Substitutions in a minibinder against a Bacteroidota phosphoesterase

The starting design is an 89-residue helical minibinder aimed at a phosphoesterase from Bacteroidota.

Target sequence: MKIGLLSDTHNYLDDSILDALKGVDEIWHAGDIGSLRIADQLKLAAPLRVVYGNIDDHQVRTEWPEYEVIDIDGNRFLMIHIAGRVGSYNPRVRALIKEFQPGFLICGHSHILKVQFDKRFNLLYVNPGAVGQHGFHVVRTLITFDILEGKVTNMKAVELGRRGR

Starting binder: QKEEEELKREWTEEESISFFDQALDQIYEFSKDPKLSKEFISLAKKVKTKGEAEAYINLFKKKINLPDLEKEHIKKQAKNIEESYKKAQ

Predicted complex (target, then binder):
């Protein structure tokens, strides 16, 4: 099973994003999607999971949840847009980690690509960076990974090009 | 006309904080230099309009060569990603 993980489209979608998502079984969007239009376009490529972010309006927030807990093949993912820093998660996220005991925490917001094991909370922190044109980032990124025989494997950072090009 | 007015409109504190928060996170993460973070915060407090904010951010990014720091960060993440997810399992 192949997952395409992206975040922070901010109402922007292009062929480089869609090409990177070609052949995935599911698309996971970690928030700041921008509009339902972007969600509709992503759904044409694969089944879509979205959490809303801080820039998302009422329409997006009505359609999609604040967070999602995803159980696949013995792996539990918590996806939420704003988490805080590795090892220093905000109170909301700390409560969700305690309740759900996820092996993976997926977030966005910072536009910073980062994959790091958090020994304090015994989970993998995953931020795919940003694919959009809005923000302070220069390089646009997303993550693809496989779930195979109960394991997350073949995780790759995919560089899409520079912001503003 | 509307775009020029928005660039000159005085920001609320909340608008300023939200706009600069992402840039501050990236300066901290990519530079690892608290002096640069403090300098950025000090100057960001003086900004009252979107036009000033855009100008300030562009000058600061150029001053510290943030694009190159970001590229090095991404290179390190891509190189180490396999080790990271294997530790989780």
């Amino acid at each position: 099973m192949k997952i395409g993980l992206l975040s922070d489209t901010h109402n922007y979608l292009d062929d480089s994003i869609l090409d990177a998502l070609k052949g995935v079984d599911e698309i996971w969007h970690a928030g700041d999607i921008g509009s339902l239009r972007i969600a509709d376009q992503l759904k044409l490529a694969a089944p879509l999971r979205v959490v809303y972010g801080n820039i998302d309006d009422h329409q997006v927030r009505t359609e999609w949840p604040e967070y999602e807990v995803i159980d696949i093949d013995g792996n539990r993912f918590l996806m939420i847009h704003i988490a805080g820093r590795v090892g220093s998660y905000n109170p909301r996220v700390r409560a969700l980690i305690k309740e759900f005991q996820p092996g993976f925490l997926i977030c966005g917001h910072s536009h910073i690509l980062k994959v790091q094991f958090d020994k304090r909370f015994n989970l993998l922190y995953v931020n795919p960076g940003a694919v959009g044109q809005h923000g302070f980032h220069v390089v646009r990124t997303l993550i693809t990974f496989d779930i195979l025989e109960g394991k997350v494997t073949n995780m790759k950072a995919v560089e899409l090009g520079r912001r503003g090009r | 006309q509307k775009e020029e007015e928005e660039l000159k409109r005085e920001w609320t504190e909340e608008e300023s904080i939200s706009f600069f928060d992402q840039a501050l996170d990236q300066i901290y993460e990519f530079s690892k230099d608290p002096k640069l973070s403090k300098e950025f915060i000090s100057l960001a407090k003086k900004v009252k309009t979107k036009g000033e904010a855009e100008a300030y951010i562009n000058l600061f990014k150029k001053k510290i060569n943030l694009p190159d720091l970001e590229k090095e960060h991404i290179k390190k993440q891509a190189k180490n990603i396999e080790e990271s997810y294997k530790k989780a399992q």

Binder helices 2 and 4 meet the target loops carrying I112 and F136. Helix 5 runs from target V138 and V139, past the strand holding V115, to V152, hydrogen-bonding to the backbone along the way. Binder E29 forms a salt bridge with target K114. All structures and binding effects here are model predictions, not experimental findings.

1. Q22N/F30A. In helix 2, Q22 grazes target H109, S110, H111, G135 and F136, while F30 rests against I112. Introduced into the starting binder, the pair is predicted to impair binding. N22 hydrogen-bonds to the target H109 backbone and touches F136, but A30 makes no steady contact. Lost hydrophobic cover on I112 may outweigh the new bond.

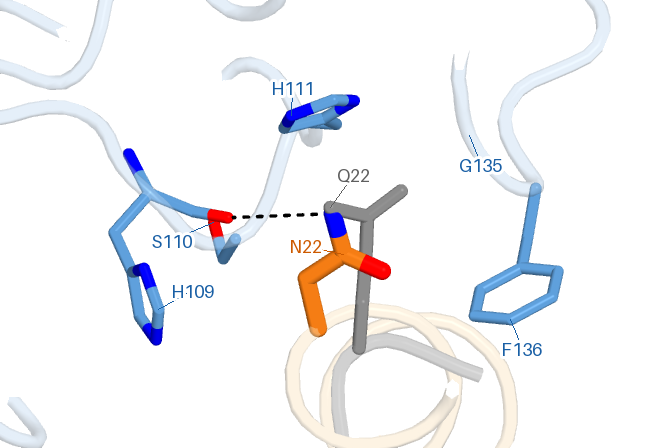
Q22N beside target H109 and F136, with the old side chain gray, the new one orange and target residues blue. The close-ups each come from a single predicted structure, whose polar contacts are dashed; the text follows the consensus of the predictions, so the two can differ.

2. S84F/Y85V. In helix 5, S84 hydrogen-bonds to the target V115 backbone; Y85 lies against V152, T153 and M155 and bonds to the N154 backbone. Predicted binding trails that of the starting design. F84 reaches target F104, L124 and V152, but V85 only brushes N154 and M155. The new ring apparently cannot replace the tyrosine's packing and the lost hydroxyls.

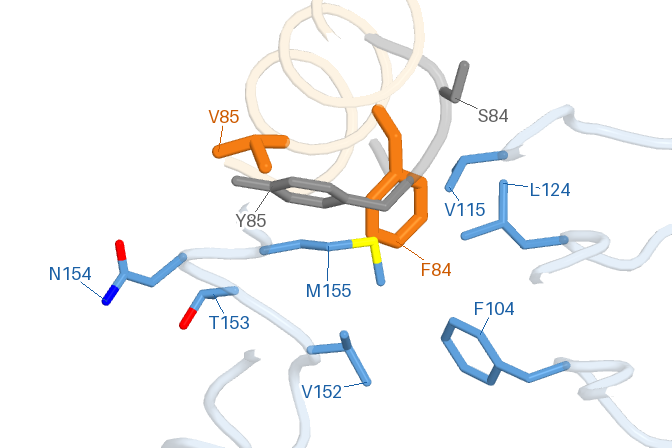
S84F/Y85V with target F104, V115, L124, V152 and M155.

3. K61R/E70Q. K61, in helix 4, sits near the like-charged target R163. E70, in helix 5, touches target H137, V138 and V139 and bonds to the V138 and V139 backbone. With these substitutions, the modelled binder may well bind more avidly, and it becomes the current lead. R61 remains near R163 but now contacts F136 and bonds to the G135 and F136 backbone, while Q70 keeps its backbone bonds. Arginine's extra hydrogen bonding is a plausible cause, though neither substitution is tested alone.

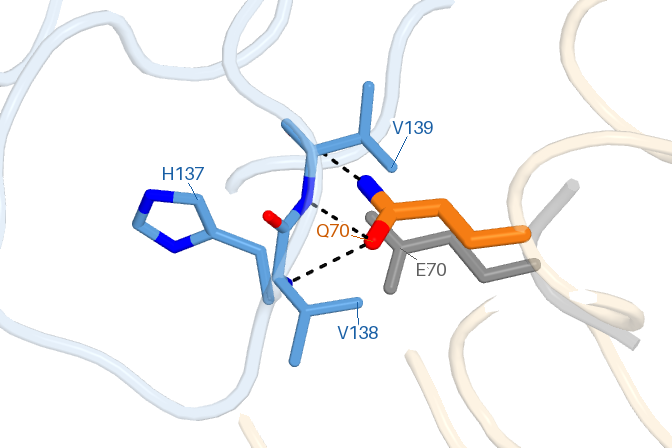
E70Q with target H137, V138 and V139.

4. I64V/K87E. I64, in helix 4, touches target F136, and K87, in helix 5, touches F117. The pair weakens predicted binding relative to the current lead. Both new residues keep those partners, so their own contacts explain little. Elsewhere, binder S84 loses its bond to the target V115 backbone and Y85 leaves V152, suggesting a less settled helix 5.

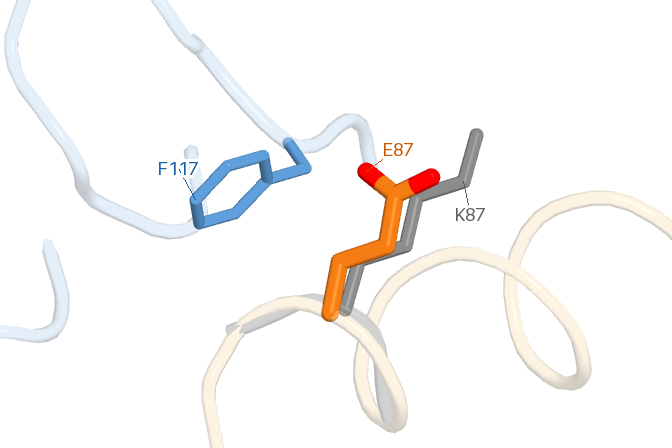
K87E with target F117.

5. R61Y/Y85F. R61 bonds to the backbone of the target F136 loop, and Y85 to that of N154. Introduced into the current lead, the pair has little effect on predicted binding and is not kept. Y61 bonds to target R163 and the F136 backbone and contacts F136 and V138. F85 loses the hydrogen bond but fits against target L124, V152 and M155, so the ring may matter more than the hydroxyl.

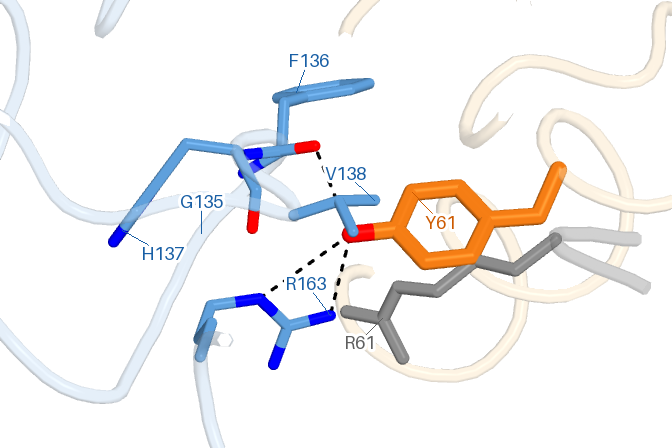
R61Y with target F136, V138 and R163.

6. Q22E/I74T. In the current lead, Q22 bonds to target H111 and the F136 backbone, while I74, in helix 5, lies against L113, V139 and T141. Computed binding falls behind the lead's. E22 keeps those bonds and adds one to the target H137 backbone, but T74 scarcely reaches its neighbors. A small polar side chain probably underfills this largely hydrophobic patch.

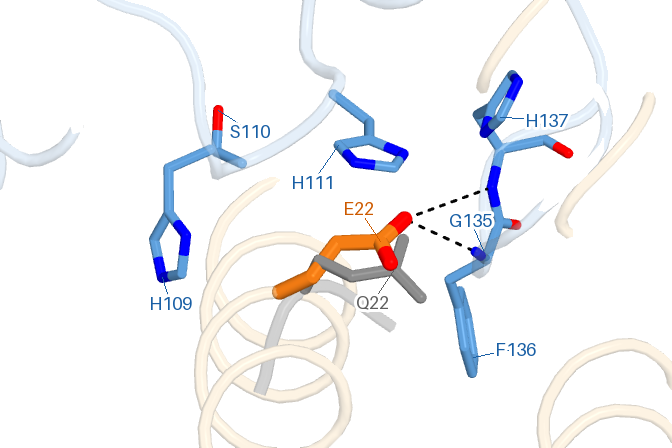
Q22E with target S110, H111, F136 and H137.

7. I27F/Y85W. I27, in helix 2, touches target F136, and Y85 spans V152 to M155. With both enlarged, the binder is expected to bind far less avidly. F27 still touches F136, while W85 keeps V152 and T153 but loses M155 and the N154 bond. The indole may fit poorly, or F27 may disturb helix 2, whose contacts rearrange.

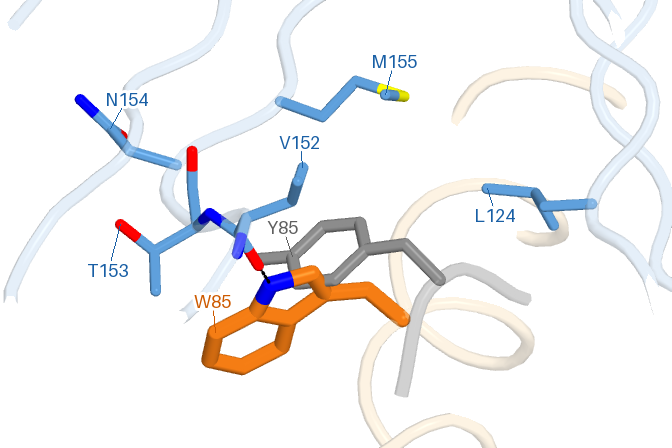
Y85W with target V152, T153, N154 and M155.

8. E29L/F30K. Both helix 2 residues touch target I112, and E29 pairs with K114. The substitutions greatly weaken predicted binding. L29 still reaches I112 but cannot form the salt bridge, and K30 has no stable partner. Losing charge pairing and aromatic cover together probably accounts for the drop.

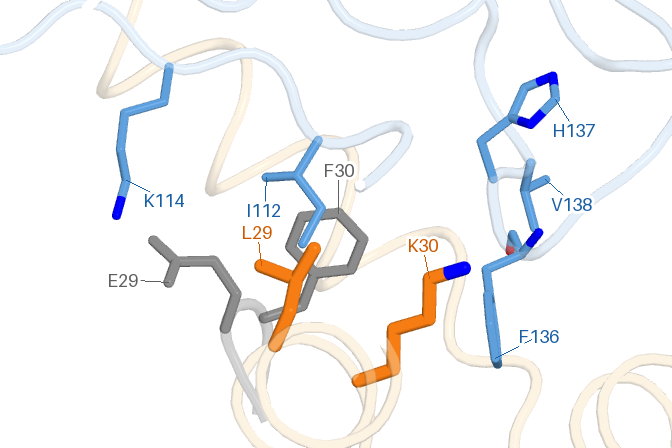
E29L/F30K with target I112 and K114.

9. F19E/Q77I. F19, in helix 2, contacts target H134 and G135. Q77, in helix 5, lies along target L113 and K114 and bonds to the V115 backbone. In the current lead, the pair impairs modelled binding. E19 makes only glancing contact, and I77 keeps its packing but has no side-chain group for hydrogen bonding. Either loss could be responsible.

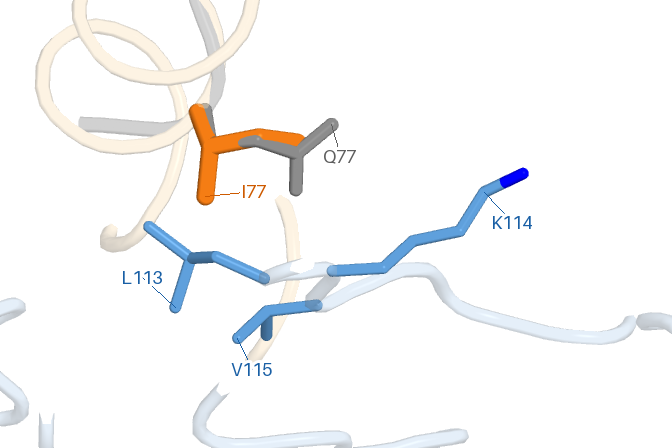
Q77I with target L113, K114 and V115.

10. E29P/Q89R. E29 supplies the salt bridge to target K114, and the C-terminal Q89 bonds to the V152 backbone. Predicted binding trails that of the current lead. The binder shifts on the target, with P29 touching I112 without a salt bridge and R89 moving to F117. Proline may also strain helix 2, but the shift makes the cause hard to assign.

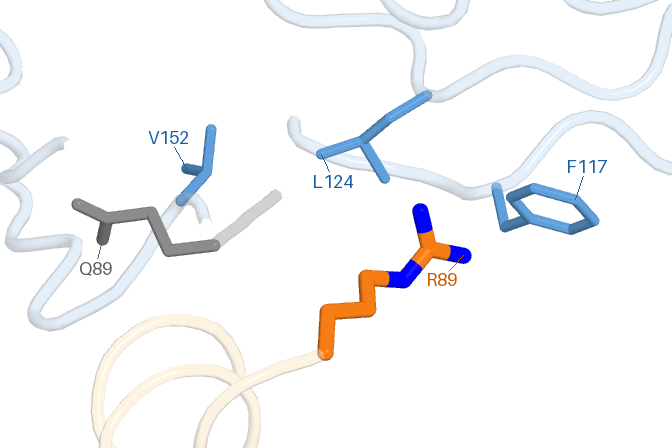
Q89R with target F117, L124 and V152, the old binder laid onto the new pose.

11. E29R/Q77N. E29 faces target K114, and Q77 bonds to the V115 backbone. With this pair, the modelled binder may well bind much less avidly. R29 puts positive charge near target R85 and K114, likely turning attraction into repulsion. The shorter N77 keeps its bond but loses target L113, and binder S84 no longer bonds to V115.

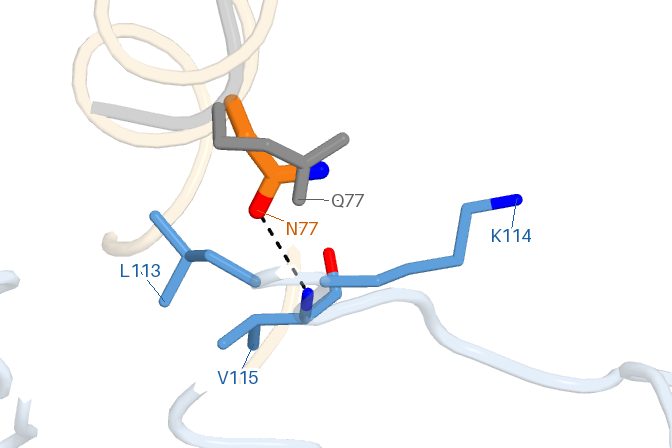
Q77N with target L113, K114 and V115.

12. Q70E/A78K. Q70 bonds to the target V138 and V139 backbone, while A78, also in helix 5, makes no steady contact. The pair improves predicted binding and gives the new current lead. E70 restores the starting residue and keeps those bonds. K78 reaches target E159 and forms a salt bridge, the likeliest source of the gain, although the reversion may contribute.

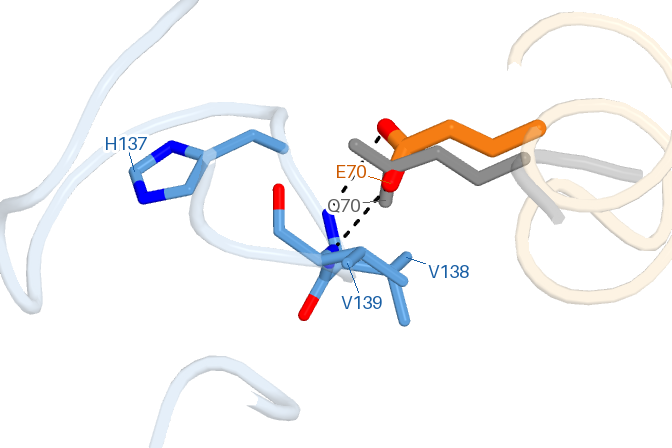
Q70E with target H137, V138 and V139.

13. Q1S/H73N. The N-terminal Q1 has no lasting target contact. H73, in helix 5, touches target I112 and bonds to the L113 backbone. Introduced into the current lead, the pair leaves predicted binding about the same and is not kept. S1 makes no steady contact either, and N73 gives up I112 but keeps the bond, which may be this position's main contribution.

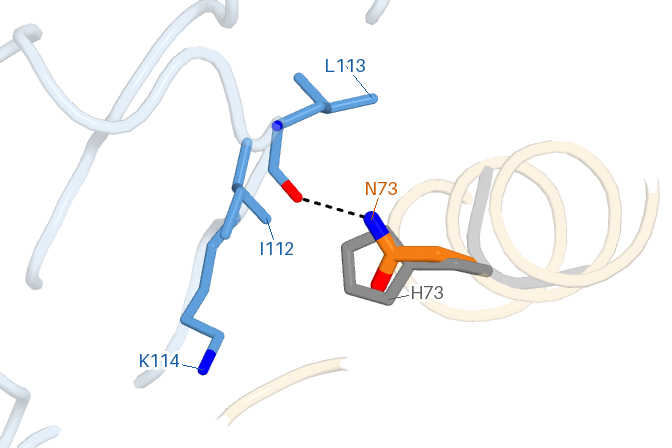
H73N with target I112, L113 and K114.

14. L66Y/H73N. L66, in helix 5, just brushes target F136, and H73 contacts I112 and the L113 backbone. Computed binding falls short of the current lead's. N73 behaves as in design 13, pointing to Y66 as the likelier cause. It contacts target F136, H137 and V138, but binder Y56 loses F136 and I57 loses G135, so the ring may crowd helix 4.

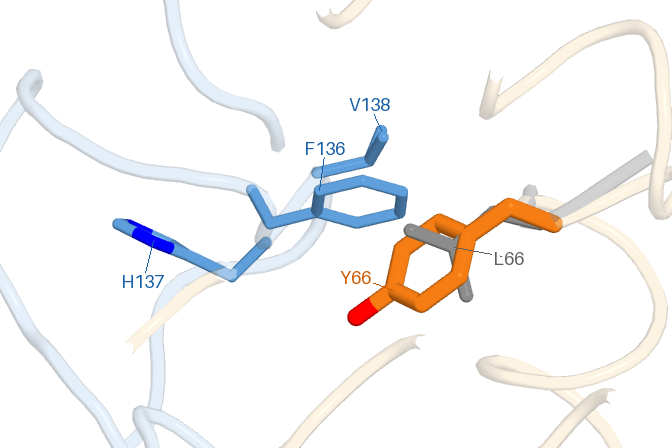
L66Y with target F136, H137 and V138.

15. H73N/Y85F. H73 and Y85 bond to the target backbone at L113 and N154, respectively. With this pair, the binder is expected to bind much as before, and the lead is unchanged. N73 retains its bond, and F85 again settles against target L124, V152 and M155, which may offset the missing hydroxyl.

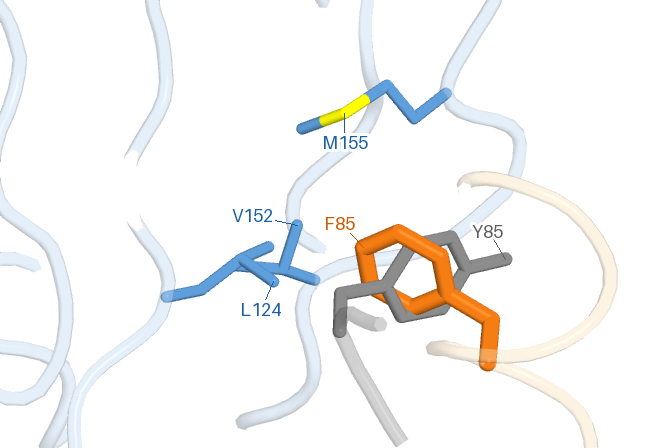
Y85F with target L124, V152 and M155, the old binder laid onto the new pose.

The best overall is design 12, which differs from the start by K61R/A78K. It is predicted to bind far better than the start, with a confidently modelled interface. R61 no longer shows its backbone bonds in this model, so their role remains uncertain.

Final binder: QKEEEELKREWTEEESISFFDQALDQIYEFSKDPKLSKEFISLAKKVKTKGEAEAYINLFRKKINLPDLEKEHIKKQKKNIEESYKKAQ

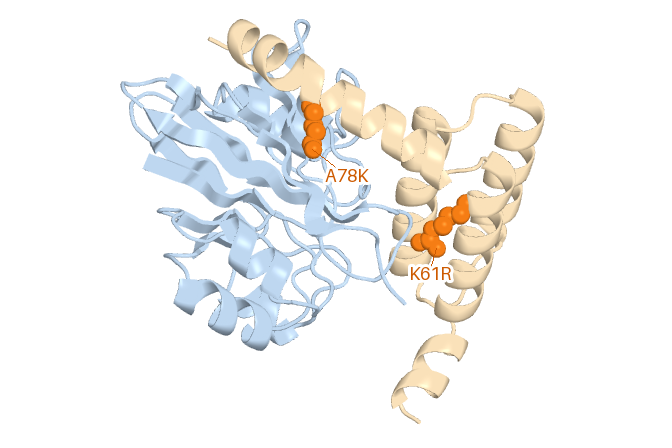
The final complex, target pale blue and binder pale orange, with the side chains that differ from the start as orange spheres.

Because substitutions come in pairs, preferences at single positions are inferences. The predictions favor complementary charges, with glutamate at binder position 29 for target K114 and lysine at 78 for target E159. They favor hydrophobic cover from binder F30 on target I112, I74 on L113 and V139, and tyrosine or phenylalanine at 85 on V152 and M155. Polar side chains suit the exposed target backbone: glutamate or glutamine at binder position 70, histidine or asparagine at 73, glutamine at 77 and serine at 84. Arginine or tyrosine suits 61, beside the target F136 loop.

The predictions disfavor designs that remove or reverse the charge at binder position 29, lose the ring at 30, put threonine at 74, or put valine or tryptophan at 85. Extra aromatic bulk at 27, 66 or 84 also appears only in designs predicted to bind more weakly.